Substitutions in a minibinder against an LprI-like domain

A phenylalanine lay at the heart of the site, its ring set among helices that also presented aliphatic side chains and several aspartates. The target was a lysozyme inhibitor LprI-like N-terminal domain-containing protein, and the binder was a helical design of 69 residues. Every verdict on binding here was calculated from a predicted structure, so neither structures nor outcomes were measured.

Target sequence: MTHVGVFALYIGFKTWQPTIALVSCLILPVAATAQSSTEDEYAARFGKCMDASGGVTVEILNCIADEIATQDALLNGAYSDARRDLSEERQQVLLNAQRHWINYRDVNCDFYANIGGTLAQIASNECFLRETAERAAELENMVGW

Starting binder: QEEKKELYEQLKELIEKRKKESDDDFDDDIDEIIEDLKDASISTLSVLLIMFAKDPNYLKEIKSFIKIR

Backbone model:
């Protein structure tokens, strides 16, 4: 039974709080899970919904739809933020990129729709979710550039 | 083609039903949205049917969902 981590915490707190807290804060950034909060929050929220679905098709589709709505809202907010400080010329560049992305999303996700049936519906809608989430993250990275 | 048309008509009918239930003045935007949906992909129409059925307030987001201006 290994209690070394717990033991070090309790003894260190009493006599070395400032230094232990500083080390813990520095180590905390290495647990960069907080720095990727949008993707980690997406994975956790969607995974929880999918677990609750029990594999039932309509519940799976509802999970996908709910998360698409969340990611679309994030995408539109990030797009608006990325535009705010751009020159008119650079705003037009971003607008053109976004239009091409929408067309790419549609064509790409329809590839999965060609299978037909329930599996194709799930696959195409999950494609839509994945593309939207990835684009939202990309636009967030563009803010301030 | 027949699948896409069926999805479009279902979504159009649902939007028009929600319009009758709303006090908001969306008439100009609704006609434009319905026109834009004629060219929407099967995957887009499928997603929108589910999303809009779950949340009729998503109507004002549909336009930006389909294309950006």
């Amino acid at each position: 039974m290994t209690h070394v981590g717990v033991f070090a915490l309790y003894i260190g707190f009493k006599t070395w709080q400032p230094t232990i807290a500083l080390v813990s804060c520095l180590i905390l950034p290495v647990a960069a899970t907080a720095q990727s909060s949008t993707e980690d929050e997406y994975a956790a929220r969607f995974g929880k919904c999918m677990d609750a679905s029990g594999g039932v098709t309509v519940e799976i589709l509802n999970c996908i739809a709910d998360e698409i709505a969340t990611q679309d809202a994030l995408l539109n907010g990030a797009y608006s933020d990325a535009r705010r400080d751009l020159s008119e010329e650079r705003q037009q560049v971003l607008l053109n990129a976004q239009r091409h992305w929408i067309n790419y999303r549609d064509v790409n996700c329809d590839f999965y729709a060609n299978i037909g049936g329930t599996l194709a519906q799930i696959a195409s809608n999950e494609c839509f979710l994945r593309e939207t989430a990835e684009r939202a993250a990309e636009l967030e990275n563009m803010v301030g550039w | 083609q027949e699948e896409k048309k069926e999805l479009y008509e279902q979504l159009k009918e649902l939007i028009e039903k929600r319009k009758k239930e709303s006090d908001d003045d969306f008439d100009d935007d609704i006609d434009e949205i319905i026109e834009d949906l004629k060219d929407a992909s099967i995957s887009t129409l499928s997603v929108l049917l589910i999303m809009f059925a779950k949340d009729p307030n998503y109507l004002k987001e549909i336009k930006s969902f389909i294309k950006i201006r």

In the starting model, the binder's third helix lay across target Phe128, reaching from Asp106 and Asp110 at one end to Leu61 and Asp66 at the other. The fourth helix also met Phe128, and the tail extended to a patch around target Tyr79 and Ile102. Each variant was made from the best design so far, the incumbent.

1. The first substitution was Arg69 to Tyr at the binder's C terminus, where the arginine had only grazed target Arg99. As I read the prediction, this was a non-event for binding, and the starting design stayed. The tyrosine just brushed target Leu95 and Arg99. Neither side chain engaged the target much, which probably explained why trading a charge for a ring mattered so little.

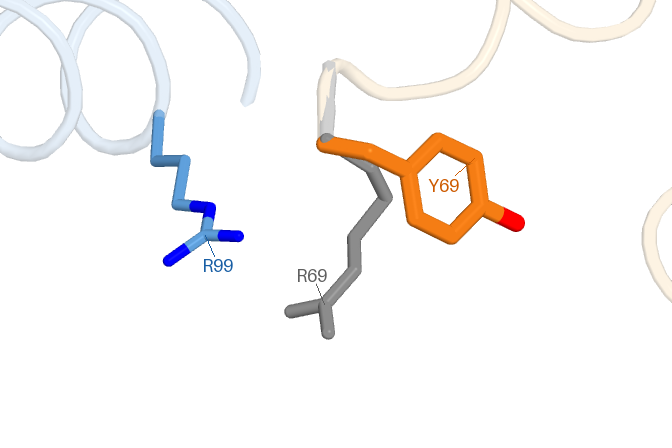
Binder Arg69 to Tyr beside target Arg99, with the old side chain in gray, the new one in orange and the target residue in blue. In every panel, a dashed line is a polar contact in that particular model; the description keeps to bonds found in a majority of the models.

2. Binder Ser46, in the third helix and hydrogen bonded to target Gln121, became Ala. Grafting this onto the incumbent loosened its predicted grip, and the variant was dropped. The alanine had no persistent partner, and binder Ser41, Thr44 and Val47 each lost some packing. The hydroxyl may have helped seat the helix, although variant 1 had lost the same Gln121 bond without penalty, so that bond alone was not the explanation.

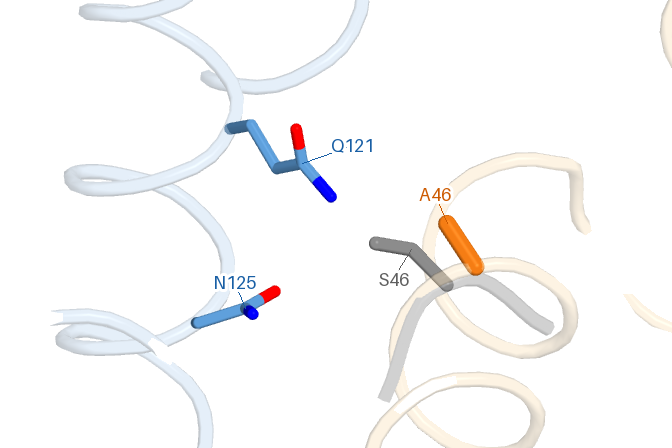
Binder Ser46 to Ala, with target Gln121 and Asn125.

3. Val47 to Tyr and Lys54 to Tyr came together in the binder's third helix. The valine had nestled among target Ile68, Asn125 and Phe128, while the lysine had rested against target Asn62 and formed a salt bridge with Asp66. The predicted call was greatly reduced binding, and the incumbent stood. The variant could not be placed reliably on the target. I suspected that tyrosine was too large for the valine's niche, but removing the charge opposite Asp66 could also have contributed.

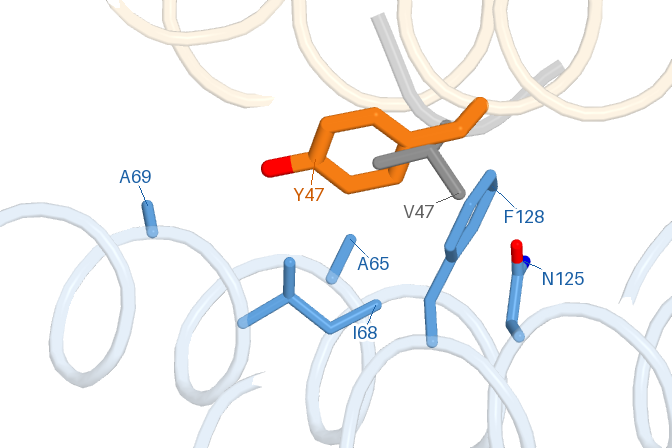
Binder Val47 to Tyr, with target Ala65, Ile68, Ala69, Asn125 and Phe128.

4. This variant combined binder Val47 to Ile with Ile68 to Asp. The valine had sat in its niche by target Phe128. The isoleucine, in the binder's tail, had lain against target Tyr79, Leu95, Gln98 and Ile102, with a backbone hydrogen bond to Arg99. Introduced into the incumbent, the pair produced a loss in computed binding and was discarded. Binder Ile47 kept the valine's partners, whereas Asp68 left the largely nonpolar patch for a salt bridge with target Arg99. An exposed ion pair was probably poor compensation for that packing, though contacts also slipped along the third helix, so Ile47 could not be cleared.

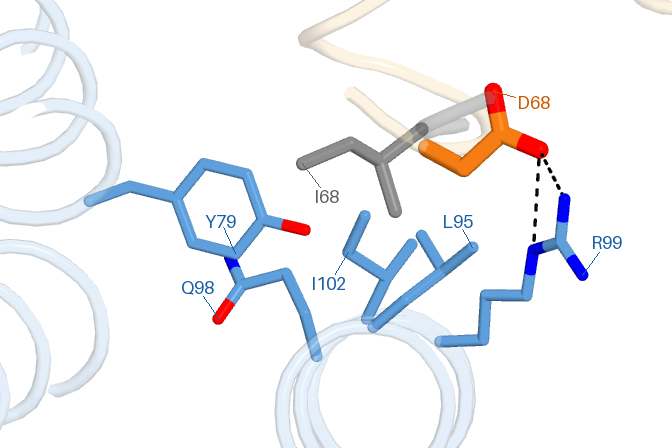
Binder Ile68 to Asp, with target Tyr79, Leu95, Gln98, Arg99 and Ile102.

5. Binder Ile50, which had touched target Leu61 and Ala65 from the third helix, was changed to Val. Against the target, this made for a better predicted binder, and it became the incumbent. The valine touched only Leu61, but farther along, binder Lys54 settled against target Asp66, and binder Tyr58 gained a hydrogen bond to Asp66 and contact with Ala69. A few other contacts lapsed. Removing a methyl group may have let this end of the helix lie more comfortably.

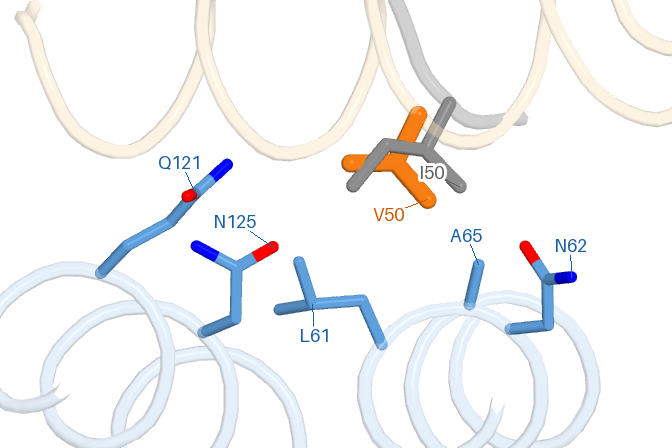
Binder Ile50 to Val, with target Leu61, Asn62, Ala65, Gln121 and Asn125.

6. Next came binder Gln10 to Glu and Phe65 to Ile. The glutamine, in the first helix, had made no lasting target contact. The phenylalanine, in the fourth, had pressed against target Ile68, Asp72 and Phe128, with a backbone hydrogen bond to Arg105. Following these substitutions, modelled binding was enhanced, and both were carried forward. Binder Ile65 retained Asp72 and Phe128, binder Glu61 reached target Ala69, and Glu10 stayed off the interface. A compact aliphatic group may have fitted better beside Phe128, but an electrostatic contribution from Glu10 could not be separated out.

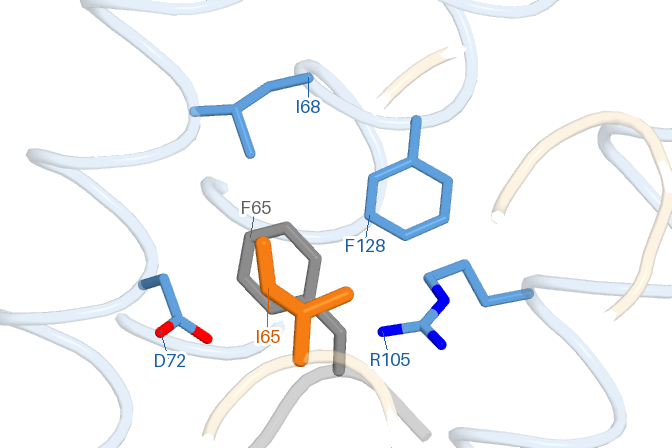
Binder Phe65 to Ile, with target Ile68, Asp72, Arg105 and Phe128.

7. Neighbours in the binder's fourth helix were changed, Ser64 to Thr and Ile65 to Tyr. The serine had hydrogen bonded to target Asp72 and Asn76, and the isoleucine had touched Asp72 and Phe128. The way I saw it, the prediction was a large loss for binding, and neither was kept. The threonine held the Asp72 bond but merely leaned on Asn76, while the tyrosine recovered the earlier phenylalanine's contacts. The missing hydrogen bond or an awkwardly buried phenol might have been responsible. Touching more of the target evidently did not ensure a better result.

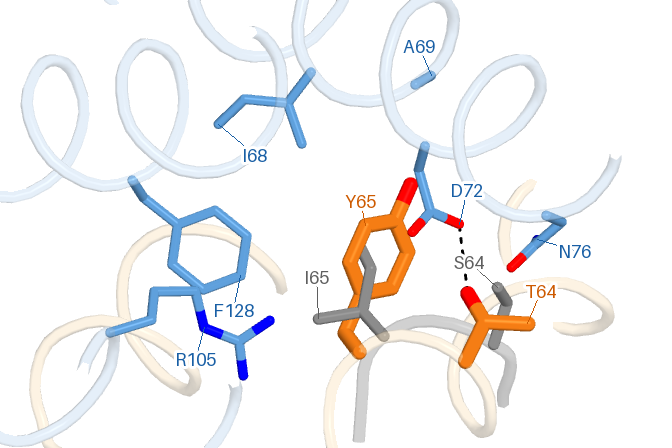
Binder Ser64 to Thr and Ile65 to Tyr, with target Ile68, Asp72, Asn76, Arg105 and Phe128.

8. Binder Ser43 to Ala and Tyr58 to Phe each removed a hydroxyl. The serine, near the start of the third helix, had touched target Cys109 and bonded to Asp110 through both backbone and side chain. The tyrosine, in a loop, had bonded to target Asp66 and rested on Ala69. Grafting the pair onto the incumbent weakened its predicted hold, so it was set aside. Binder Ala43 kept Cys109 and the backbone bond only, and Phe58 scarcely reached Ala69. Lost hydrogen bonding to the aspartates was the likely cost, in unknown shares.

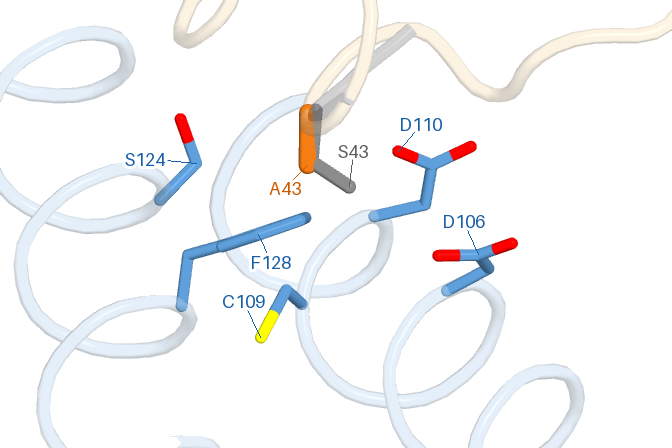
Binder Ser43 to Ala, with target Asp106, Cys109, Asp110, Ser124 and Phe128.

9. In the binder's third helix, Ile42 to Tyr accompanied Val47 to His. The isoleucine had skimmed target Asp110 and Ala113, and the valine had filled the space by target Ile68, Asn125 and Phe128. The computed verdict was sharply reduced binding, leaving the incumbent in place. No trustworthy arrangement of the complex emerged. As in variant 3, a bulky, more polar ring at position 47 was a plausible cause, though again it had not been tested alone.

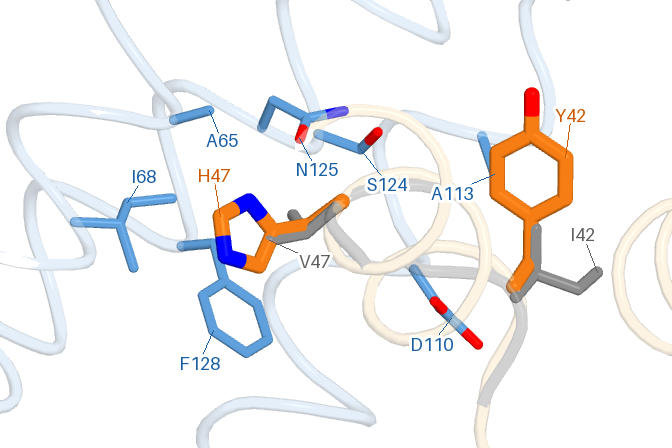
Binder Ile42 to Tyr and Val47 to His, with target Ile68, Asp110, Ala113, Asn125 and Phe128.

10. Binder Tyr58, the loop residue that bonded to target Asp66 and lay on Ala69, became Met. Introduced into the incumbent, it produced a large loss in predicted binding and was rejected. The methionine made only glancing contact with Ala69, and binder Glu61 lost that partner too. This lone substitution suggested that the tyrosine mattered in its own right, probably because a rigid ring could cover the alanine while offering a hydroxyl to the carboxylate.

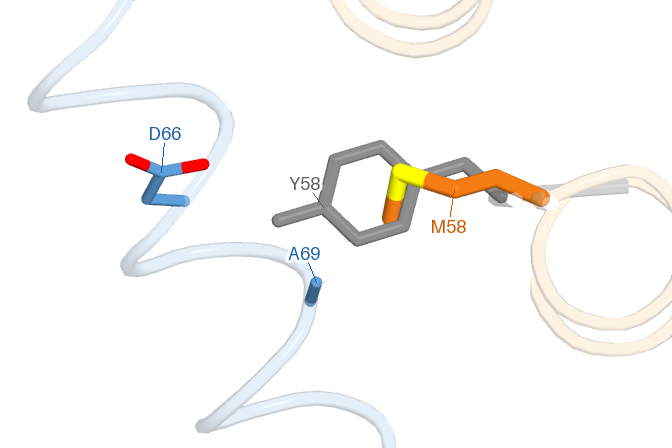
Binder Tyr58 to Met, with target Asp66 and Ala69.

11. Ser46 to Ala was paired with Val50 to Asn in the binder's third helix. By now the serine hydrogen bonded to target Asn125, and the valine sat against target Leu61. Following these substitutions, expected binding was greatly reduced, and the incumbent remained. The model was too uncertain to yield contacts. Ala46 had already been unfavorable in an earlier background, and an amide facing a leucine probably added the cost of shedding water without gaining a polar partner.

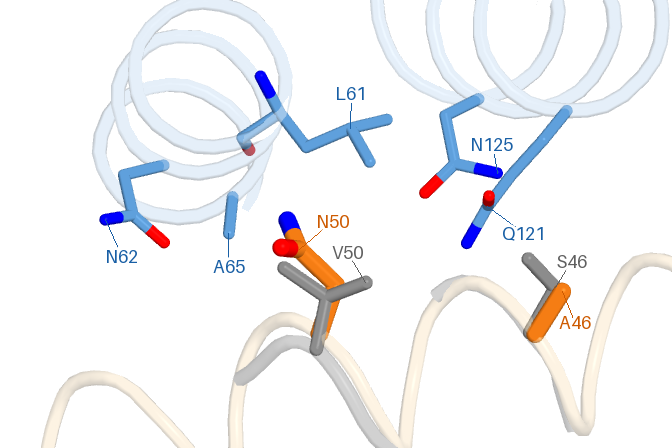
Binder Ser46 to Ala and Val50 to Asn, laid onto the earlier design's pose, with target Leu61, Asn62, Ala65, Gln121 and Asn125.

12. Binder Ile65 to Val came with Arg69 to Ser. The isoleucine had contacted target Asp72 and Phe128, and the terminal arginine had by this stage come to rest on target Tyr79. The pair made for a worse binder in the prediction and was not retained. The valine kept the same partners, and the serine only brushed target Asn76 and Tyr79, although binder Ile68 regained Tyr79. Both new side chains were shorter, so either may have buried less surface.

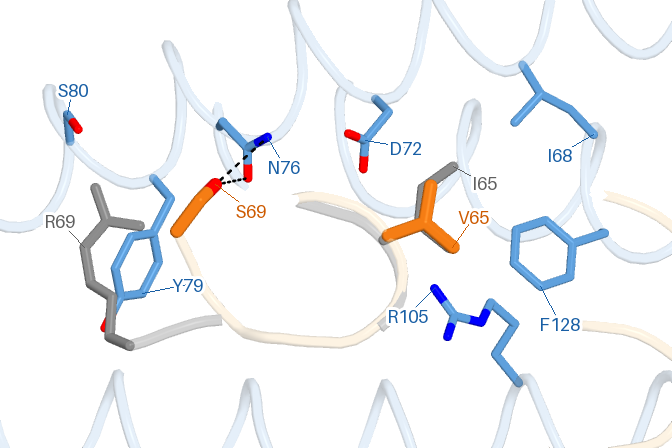
Binder Ile65 to Val and Arg69 to Ser, with target Asp72, Asn76, Tyr79 and Phe128.

13. Binder Ser43, tucked against target Cys109 and hydrogen bonded to Asp110, was changed to Tyr. To my eye, the computed result was a severe loss for binding, and the incumbent was kept. The binder no longer had a dependable placement. Alanine here had still allowed a defined complex in variant 8, so I inferred that the ring was too big for a spot where the backbone approached the target closely.

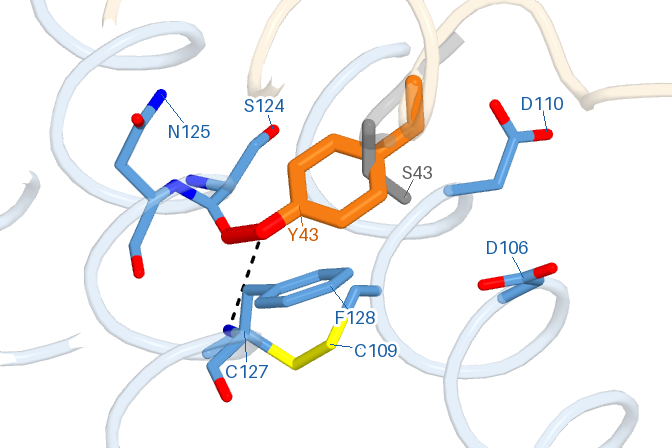
Binder Ser43 to Tyr, with target Asp106, Cys109, Asp110, Ser124 and Phe128.

14. This variant carried binder Glu3 to Tyr and Ser41 to Lys. The glutamate, in the first helix, had made marginal contact with target Ala113. The serine, in the loop before the third helix, had sat against target Asp106. Grafting both onto the incumbent greatly loosened its modelled grip, and neither survived. No credible docking remained to inspect. Lysine might have been expected to suit the nearby aspartates, but serine often caps the start of a helix, and losing that fit may have mattered more. An effect of Tyr3 could not be excluded.

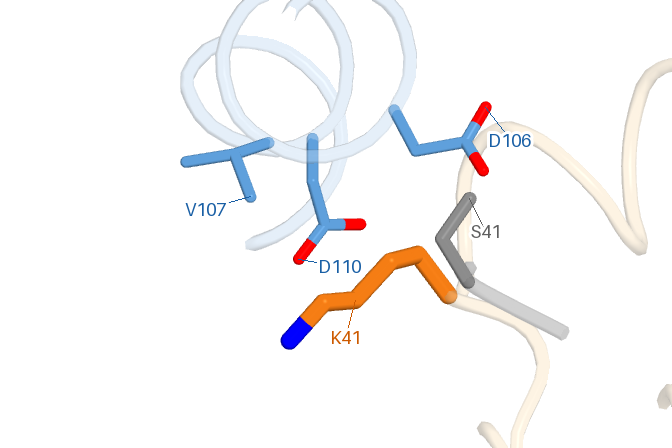
Binder Ser41 to Lys, with target Asp106, Val107 and Asp110.

15. Binder Met51 to Arg and Ile68 to Arg were made together. The methionine, in the third helix, had covered target Ala65 and Ala69, and the tail isoleucine had touched target Gln98 and Ile102. Introduced into the incumbent, the arginines produced a drop in predicted binding and were abandoned. Binder Arg51 formed a salt bridge with target Asp66, while binder Tyr58 lost its bond to that residue. Binder Arg68 lay along target Tyr79, Leu95 and Gln98, hydrogen bonding to Asn76 and, through backbone, to Arg99. The new polar contacts apparently failed to repay the packing and bonding they displaced.

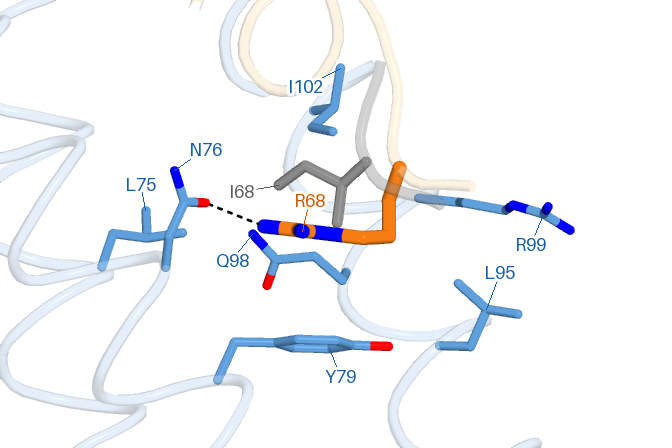
Binder Ile68 to Arg, with target Asn76, Tyr79, Leu95, Gln98, Arg99 and Ile102.

16. Binder Glu2 to Ser, near the N terminus, was combined with Ile30 to Ala in the second helix. Neither original residue had a stable target contact. Following these substitutions, predicted binding was enhanced, and the variant became the incumbent. The new residues also stayed off the target. Binder Thr44 regained target Phe128 and binder Ile68 regained target Tyr79, while binder Glu61 left target Ala69. The contacts did not explain how these remote changes helped.

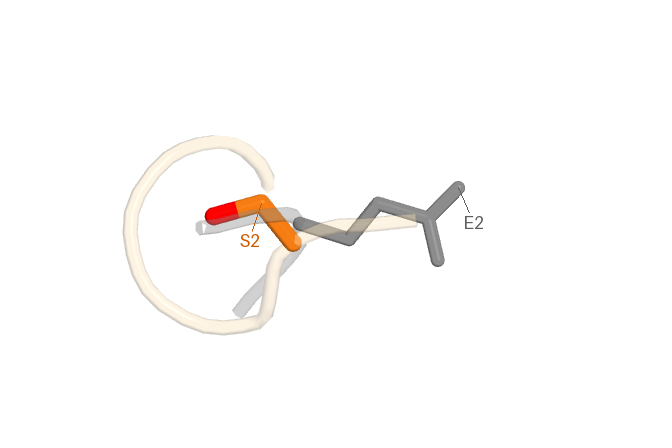
Binder Glu2 to Ser, with no target residue near enough to be drawn.

The best design overall was variant 16, carrying Glu2 to Ser, Gln10 to Glu, Ile30 to Ala, Ile50 to Val and Phe65 to Ile. It was predicted to bind far better than the start, with a confidently modelled interface.

Final binder: QSEKKELYEELKELIEKRKKESDDDFDDDADEIIEDLKDASISTLSVLLVMFAKDPNYLKEIKSIIKIR

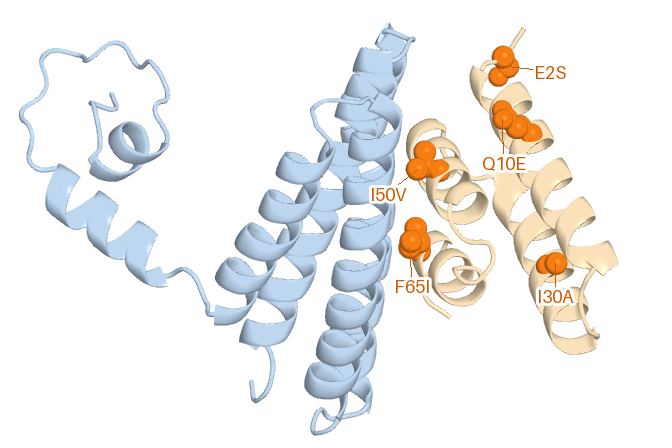
The whole final complex, with the target in pale blue, the binder in pale orange and the side chains that differ from the start as orange spheres.

For this target, the predictions favored a nonpolar centre of moderate bulk: binder Val47 and Ile65 beside target Phe128, Val50 on target Leu61, and Met51 across target Ala65, Ile68 and Ala69. In the binder's tail they favored Ile68 on the patch formed by target Tyr79, Leu95 and Ile102.

Around that centre, the preferred models met the target's aspartates and amides mostly with hydroxyls. Binder Ser41, Ser43 and Thr44 fitted closely against target Asp106 and Asp110, binder Ser46 bonded to target Asn125, and binder Ser64 bridged target Asp72 and Asn76. Binder Tyr58 and the positively charged Lys54 shared target Asp66.

The predictions argued most directly against a large ring at binder position 43, removing the hydroxyl at 46 and giving up the tyrosine at 58. With less certainty, because the substitutions came in pairs, they disfavored rings at 47, an amide at 50, tyrosine or valine at 65, and charges at 41, 51 or 68, even where a new salt bridge formed.